Engineer: The target is replication factor A protein 3 from Plasmodiidae, possibly one domain of it: MDNMDEENNYNFHESNEVNYNEEFAQIKVGQLISEKYLADFINKDIFFIGEIMNIEGNVINVKSVNGNYVDCILKDNNFNTDSKYIGIKGIVSDDLKIIETRGIVLLQDINFEIVNDYINISMENKDSEVFIPSY

The starting antibody Fv is: VH: EVQLVQSGAEVKKPGSSVKVSCKASGYTFTRYYYSWVRQAPGQGLEWMGEIIADNGITYYAQKFQGRVTITADESTSTAYMELSSLRSEDTAVYYCARIFKTVFSGDDYWGQGTLVTVSS VL: NFMLTQPHSVSESPGKTVTISCTRSSGKIIAALLQWYQQRPGSAPTTVIYRAKYRPSGVPDRFSGSIDSSSNSASLTISGLKTEDEADYYCQSSDLRLYIRVFGGGTKLTVL

Structure prediction before any mutation:
């Protein structure tokens, strides 16, 4: 199966080598979400884009496309960058933090309004039945 | 020492507006969100809305949408809540509370409350 | 919107243990978004539990919190009750998608 990832407009930075052919059908970039959907993706693979506000060791405080702040835990304990924006490939923790698992993407010019619109439309179409609670 | 000091009690007539202030001290004002919660006499706590002090973004409970305006002034470290078109049901103690972010950090703090009485 | 349902009142003797429940009406209860507040008469609320189970600095370890996913509820447990624990207790949670914060109806704890 050939499930090629879409090339985005930015450099793609992987922290770990990926076995492209063997795991291609199992490799998922992760749903692009904003902080509004964190509770729906606990323990699931996601992609998160935001503005870097503070870096302390391996902890990054990131402002979401909605202006809310989320803490992200990176694998790199000495992370440093001049980039204003970051994309984080990881898993949502039980504390609604983003634990980086599959690398980061350093981003330059991001239109938060467009990204936010894309996320909201994507989530409405993809998960409308999943967000109906089962009691 | 962390403090949130609210403006004094007010008596208002129906149809008027009230603006309650909440002055922060002892910490960095823009590190927190500021939530407004009211409590009618003998009743429970009711969330009205909040502001992200760093960027001015606001969220309002649907019940108050259109009547409430929440603002923040970084230069004075003060949050404000204005409620318009007052009616007798708006008689309550109004609290401001600082909240760290979307997920609580255990260092939230409440102002002393402001009694607003609406009577003719 | 969702509701958080609490018993209207509970009572117990000094030295005993009380548990106050908080049941979410729709959507799953999320531990990271669940707090408990204590409000003594004439005073502002104060946090006794955040993120379902953690105590702020200064809150005695006889206060504890838990989640029961099967009943979609949270519990505040106060052991070794003291007369100063007599207060109203509110659970609080949030919906991130709608960006709303919701309080439970409150529980009056009487220490007899």
């Amino acid at each position: 199966m050939d499930n090629m990832d879409e090339e985005n407009n930015y450099n793609f930075h992987e922290s770990n080598e990926v076995n492209y052919n063997e795991e291609f059908a199992q490799i998922k970039v992760g749903q692009l979400i904003s902080e509004k959907y964190l509770a729906d993706f606990i323990n699931k693979d996601i992609f998160f884009i935001g503005e870097i506000m503070n870096i302390e060791g391996n902890v990054i405080n990131v402002k979401s496309v909605n202006g809310n702040y989320v803490d992200c835990i990176l694998k790199d304990n000495n992370f440093n960058t001049d980039s204003k924006y970051i994309g984080i490939k990881g898993i949502v923790s039980d504390d609604l933090k983003i634990i980086e698992t599959r690398g980061i993407v350093l981003l330059q010019d991001i239109n938060f309004e467009i990204v936010n619109d894309y996320i909201n439309i994507s989530m409405e179409n993809k998960d409308s039945e999943v967000f109906i609670p089962s009691y | 020492e962390v403090q949130l000091v609210q403006s004094g009690a007010e008596v208002k007539k129906p149809g008027s507006s009230v603006k309650v202030s909440c002055k922060a001290s002892g910490y960095t004002f823009t590190r927190y969100y500021y939530s407004w919660v009211r409590q009618a006499p003998g009743q429970g706590l009711e969330w009205m809305g909040e502001i992200i002090a760093d960027n001015g973004i606001t969220y309002y409970a649907q019940k108050f949408q259109g009547r409430v305006t929440i603002t923040a002034d970084e230069s004075t470290s003060t949050a404000y809540m204005e409620l318009s078109s007052l009616r007798s049901e708006d008689t309550a103690v109004y609290y401001c509370a600082r909240i760290f972010k979307t997920v609580f950090s255990g260092d939230d703090y409440w102002g002393q409350g402001t009694l607003v009485t609406v009577s003719s | 919107n969702f509701m958080l349902t609490q018993p209207h009142s509970v009572s117990e003797s000094p030295g005993k243990t009380v548990t106050i429940s908080c049941t979410r009406s729709s959507g799953k209860i999320i531990a990271a978004l669940l707090q408990w507040y204590q409000q003594r008469p004439g005073s502002a609320p104060t946090t006794v539990i955040y993120r379902a189970k953690y105590r702020p600095s200064g809150v005695p370890d006889r206060f504890s919190g838990s989640i029961d996913s099967s009943s979609n509820s949270a519990s505040l447990t106060i052991s070794g009750l003291k007369t100063e624990d007599e207060a109203d207790y509110y659970c609080q949670s949030s919906d991130l998608r709608l960006y709303i914060r919701v309080f439970g109806g409150g529980t009056k704890l009487t220490v007899l």

How does it sit?

Analyst: Every structure and outcome here is a model's prediction, not a measurement. Numbering is sequential along each chain, and antibody residues are marked heavy or light. The heavy loops gather around target Asn66 to Asp71. The light loops cover the target's Lys36 to Asp40 helix and its Asp95 and Leu96.

Engineer: What does heavy Asn55→Leu do?

Analyst: This CDR-H2 asparagine hydrogen-bonds to the backbone of target Gly67. The change is predicted to be severely damaging. No reliable pose emerges, perhaps because leucine cannot supply that bond.

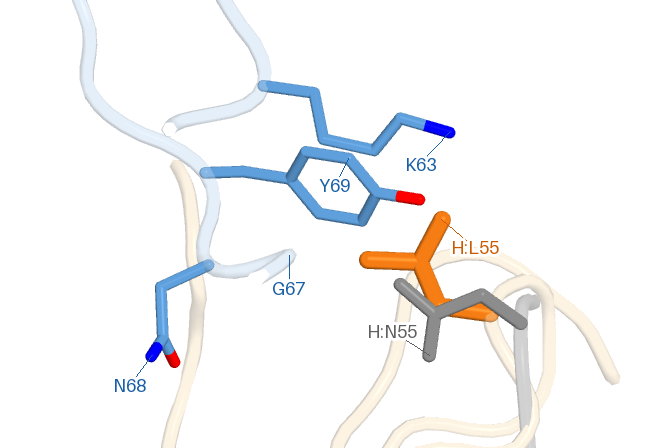
Heavy Asn55→Leu overlaid on the parent pose, with the old side chain gray, the new orange, and target Gly67, Asn68 and Tyr69 blue. Throughout, dashed lines are the polar contacts of just the one model drawn; the text goes by what most predictions agree on, which may be fewer bonds.

Engineer: And heavy Lys101→Leu?

Analyst: The CDR-H3 lysine rests against target Tyr69 and forms a salt bridge with Asp71. The modelled interaction gets stronger, and this becomes the parent sequence. Leucine only grazes Tyr69 and several heavy contacts disappear, but light Ile30 gains target Ile42, while light Tyr99 gains target Glu35 and Lys36. The benefit may come from that shift toward the light chain.

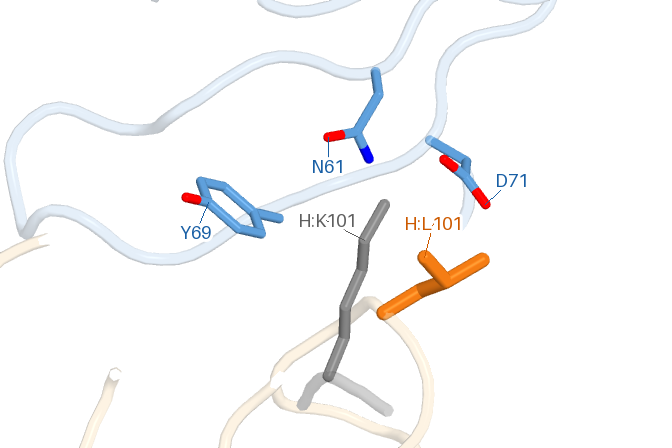
Heavy Lys101→Leu beside target Asn61, Tyr69 and Asp71.

Engineer: Light Leu96→Arg + Tyr99→Val?

Analyst: Both CDR-L3 residues lie against target Lys36, and the tyrosine hydrogen-bonds to target Glu35 and Asn66. The modelled interaction gets far weaker, with no dependable pose. Positive charge near Lys36, lost hydrogen bonds or both could be responsible.

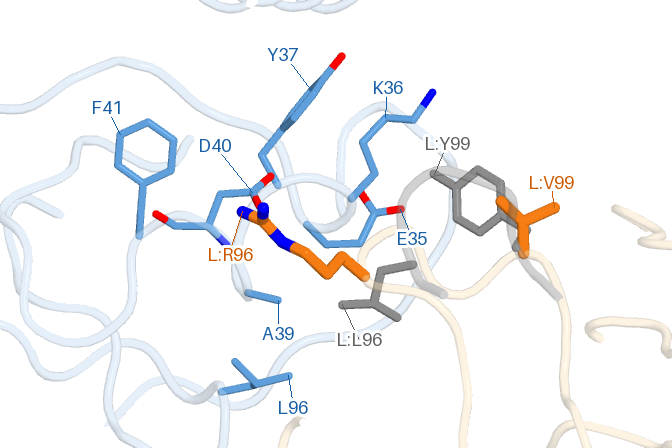
Light Leu96→Arg + Tyr99→Val overlaid on the parent pose near target Glu35 and Lys36.

Engineer: What about heavy Thr30→Trp + Ile57→Ser?

Analyst: The CDR-H1 threonine has no lasting contact, while the CDR-H2 isoleucine brushes target Asn66 and Gly67. The pair is predicted to be damaging. Tryptophan skims target Met53 and Tyr69, serine loses contact, and three CDR-H2 hydrogen bonds vanish, suggesting that the loop is unseated.

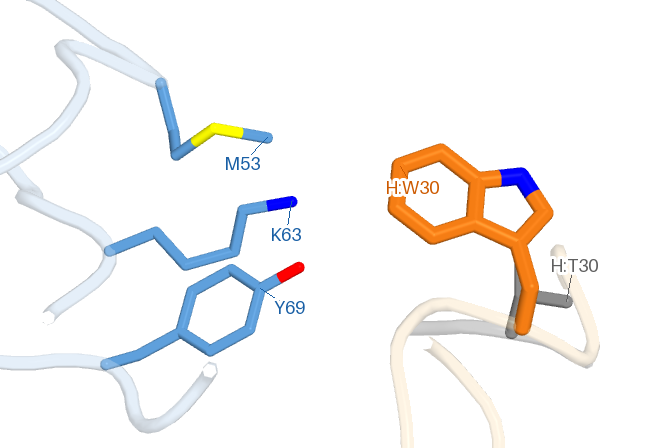
Heavy Thr30→Trp near target Met53 and Tyr69, with the parent overlaid on the new pose.

Engineer: Heavy Tyr33→Arg + light Ala32→Val?

Analyst: The CDR-H1 tyrosine hydrogen-bonds to target Asn68 and the Tyr69 backbone, and leans on Tyr69. The CDR-L1 alanine nestles against target Asp95 and Leu96. This candidate's modelled interaction is much weaker. Arginine keeps only the Asn68 bond, while valine keeps both neighbours. Lost contacts or crowding could explain it.

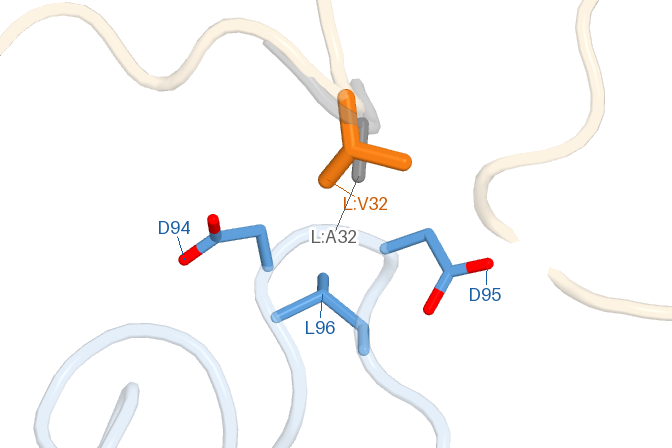
Light Ala32→Val beside target Asp94, Asp95 and Leu96.

Engineer: And light Ala32→Ile alone?

Analyst: Replacing that alanine against target Asp95 and Leu96 is predicted to be highly damaging. The pose becomes uncertain, plausibly because a branched side chain has no room.

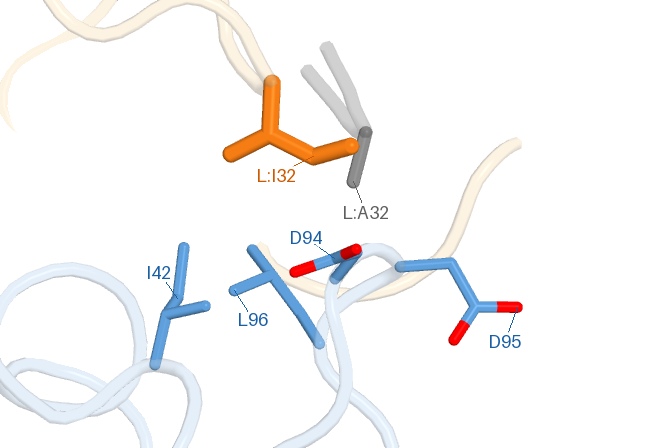
Light Ala32→Ile beside target Ile42, Asp95 and Leu96.

Engineer: Light Ala32→Asn?

Analyst: With an amide taking over the same contacts, the modelled interaction gets weaker. Asparagine retains both and adds a hydrogen bond to the target's Asp95 backbone, which apparently cannot offset its bulk or polarity.

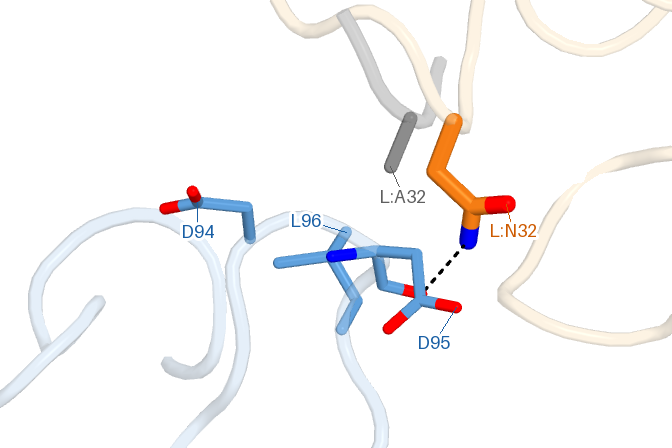
Light Ala32→Asn beside target Asp94, Asp95 and Leu96.

Engineer: Light Ala32→Ser?

Analyst: This adds just a hydroxyl beside target Asp95 and Leu96, and it too is predicted to be damaging. Serine keeps only Leu96. Together, these candidates suggest a tight spot suited to a methyl group.

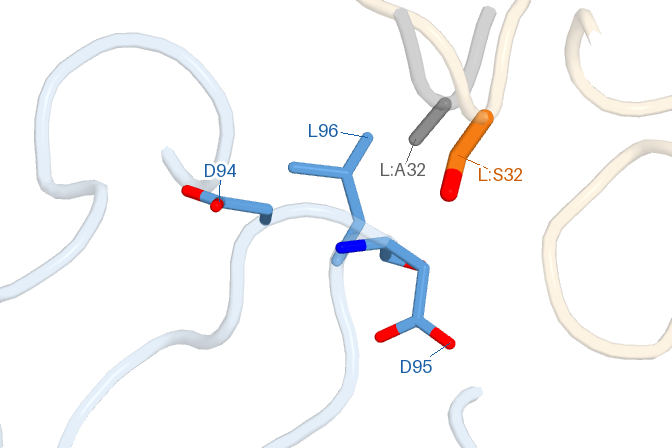
Light Ala32→Ser beside target Asp94, Asp95 and Leu96.

Engineer: How does heavy Phe104→Thr fare?

Analyst: This CDR-H3 phenylalanine has no consistent target contact. The change is predicted to be tolerated, with no real gain, so the parent sequence stays. Threonine just reaches target Asp71, probably too lightly to matter.

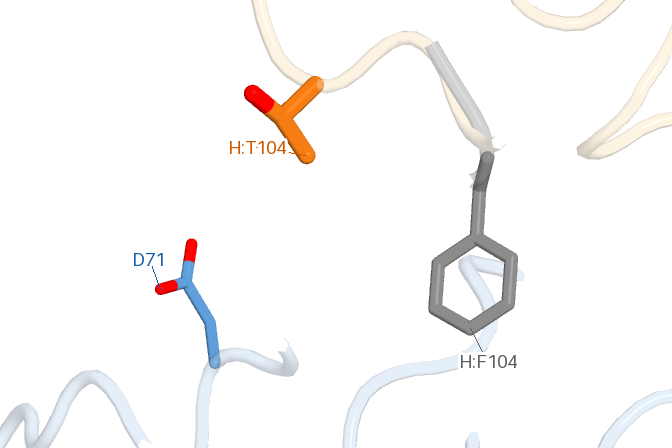
Heavy Phe104→Thr near target Asp71, with the parent overlaid on the new pose.

Engineer: Light Leu33→Ile + Tyr54→Trp?

Analyst: The CDR-L1 leucine presses against target Leu96, and the CDR-L2 tyrosine grazes target Asp95. The modelled interaction weakens. Isoleucine scarcely reaches Leu96 and tryptophan holds no contact, so either may loosen the fit on this patch.

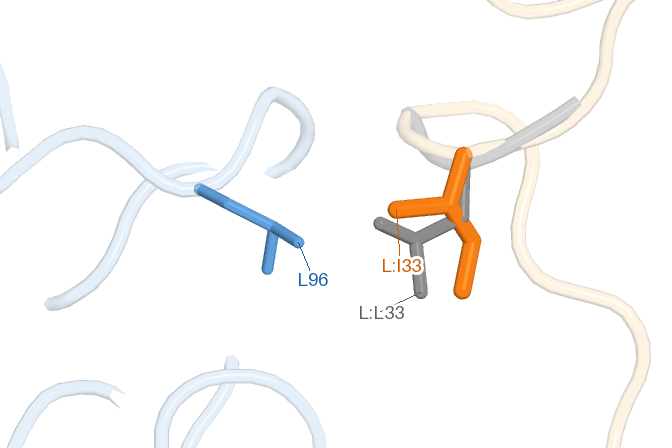
Light Leu33→Ile beside target Leu96.

Engineer: Heavy Asp54→Phe?

Analyst: In the parent sequence, this CDR-H2 aspartate forms a salt bridge with target Lys63 and lies against Tyr69, hydrogen-bonding to it. The predicted damage is large, and no trustworthy pose remains. A likely reason is that phenylalanine adds bulk while replacing neither polar interaction.

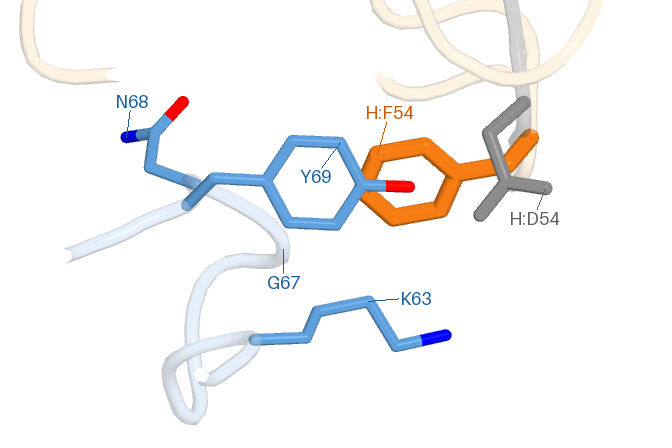
Heavy Asp54→Phe beside target Lys63 and Tyr69.

Engineer: Heavy Tyr33→Glu + light Tyr99→Gln?

Analyst: The heavy tyrosine holds target Asn68 and Tyr69, and the light one holds Glu35, Lys36 and Asn66. The modelled interaction gets much weaker. Glutamate merely brushes Asn68, glutamine skims Glu35 and Asn68, and three CDR-H2 hydrogen bonds go. The shorter side chains may fail to span the gap, though their effects cannot be separated.

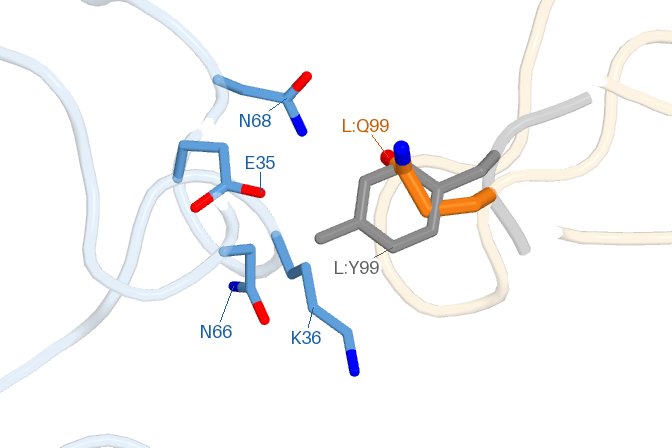
Light Tyr99→Gln beside target Glu35, Lys36, Asn66 and Asn68.

Engineer: Heavy Asn55→Tyr + Val103→Gly?

Analyst: The asparagine bonds to the target's Gly67 backbone, and the CDR-H3 valine lightly meets target Glu35, Asn68 and Tyr69. Together the changes are predicted to be damaging. Tyrosine settles against Asn66 and Gly67 without the bond, glycine makes no lasting contact, and both chains lose contacts elsewhere. The missing bond or a floppier CDR-H3 may be responsible.

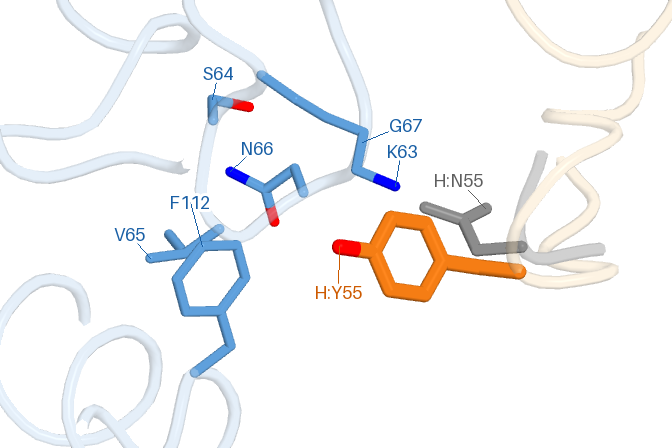
Heavy Asn55→Tyr near target Asn66 and Gly67, with the parent overlaid on the new pose.

Engineer: Heavy Tyr33→Arg + Leu101→Lys?

Analyst: The tyrosine engages target Asn68 and Tyr69, while the leucine grazes Tyr69. The pair is predicted to be advantageous and gives the new parent sequence. Arginine keeps the Asn68 bond, and the restored lysine lies along Tyr69, perhaps covering for the lost ring.

This candidate differs from the start only by heavy Arg33, so arginine is favored when heavy Lys101 is present. Its earlier poor showing may reflect light Val32, the absent lysine or both.

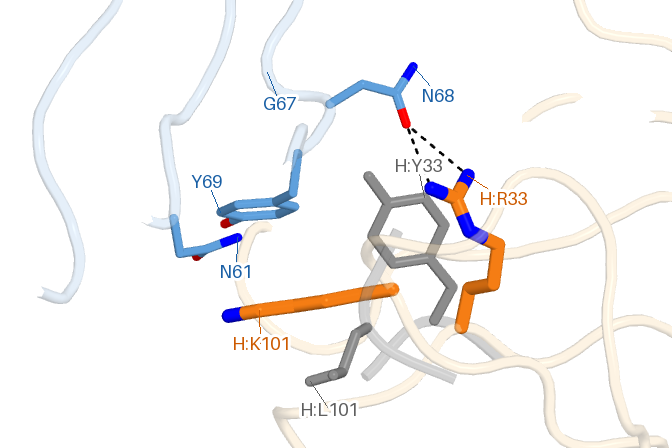
Heavy Tyr33→Arg + Leu101→Lys beside target Asn68 and Tyr69.

Engineer: And heavy Phe104→Thr on this parent sequence?

Analyst: Here the phenylalanine rests on target Leu96. The modelled interaction gets stronger, and the change is kept. Threonine hydrogen-bonds to the target's Asp95 backbone. Heavy Val103 now fits against target Glu35 and Asn68 and bonds backbone to backbone with Tyr69. The smaller residue probably lets CDR-H3 seat more closely, but its earlier neutral result suggests this depends on heavy positions 33 and 101.

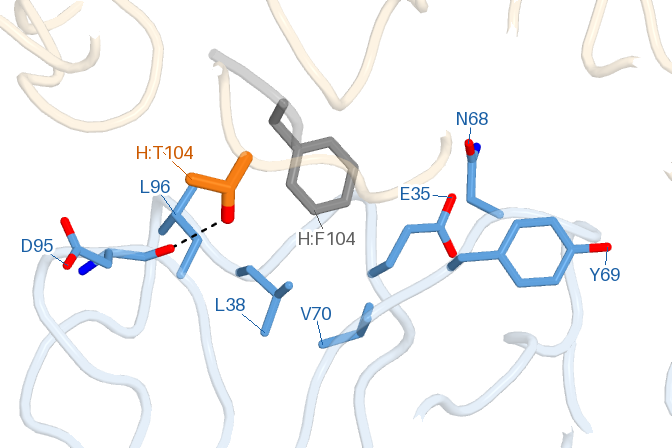
Heavy Phe104→Thr with target Glu35, Tyr69, Asp95 and Leu96.

Engineer: Which candidate comes out best overall?

Analyst: The one carrying heavy Tyr33→Arg + Phe104→Thr relative to the start. Its modelled interaction is far stronger than the start's, and its interface is confidently predicted: VH: EVQLVQSGAEVKKPGSSVKVSCKASGYTFTRYRYSWVRQAPGQGLEWMGEIIADNGITYYAQKFQGRVTITADESTSTAYMELSSLRSEDTAVYYCARIFKTVTSGDDYWGQGTLVTVSS VL: NFMLTQPHSVSESPGKTVTISCTRSSGKIIAALLQWYQQRPGSAPTTVIYRAKYRPSGVPDRFSGSIDSSSNSASLTISGLKTEDEADYYCQSSDLRLYIRVFGGGTKLTVL

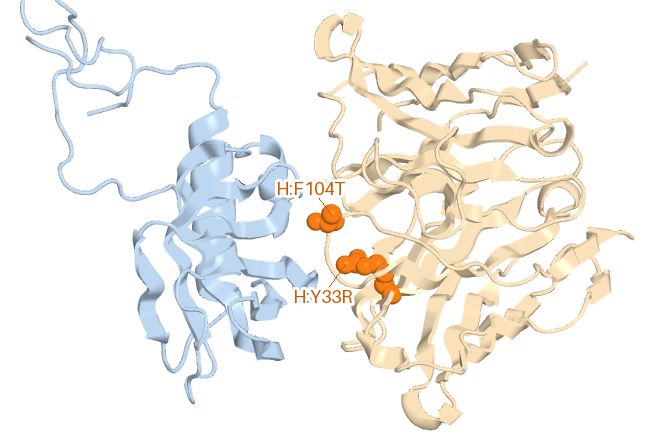
The final complex, with the target pale blue, the antibody pale orange and side chains differing from the start as orange spheres.

Engineer: So what does this target want from a binder?

Analyst: Along target Gly67 to Tyr69, the predictions favor hydrogen-bonding side chains at heavy Arg33, Asp54, Asn55 and Tyr59, with heavy Lys101 and Val103 fitting closely alongside. At target Asp95 and Leu96, they favor tiny light Ala32, nonpolar light Leu33, a salt bridge from light Arg51 and, in this background, small polar heavy Thr104. The target's helix is held by nonpolar light Ile30 and Leu96, hydrogen-bonding light Tyr99, and light Arg97 paired with target Asp40.

They argue against enlarging light Ala32 or putting hydrophobic residues at heavy 54 and 55. Replacing light Tyr99 also looks risky, although that evidence comes only from paired changes.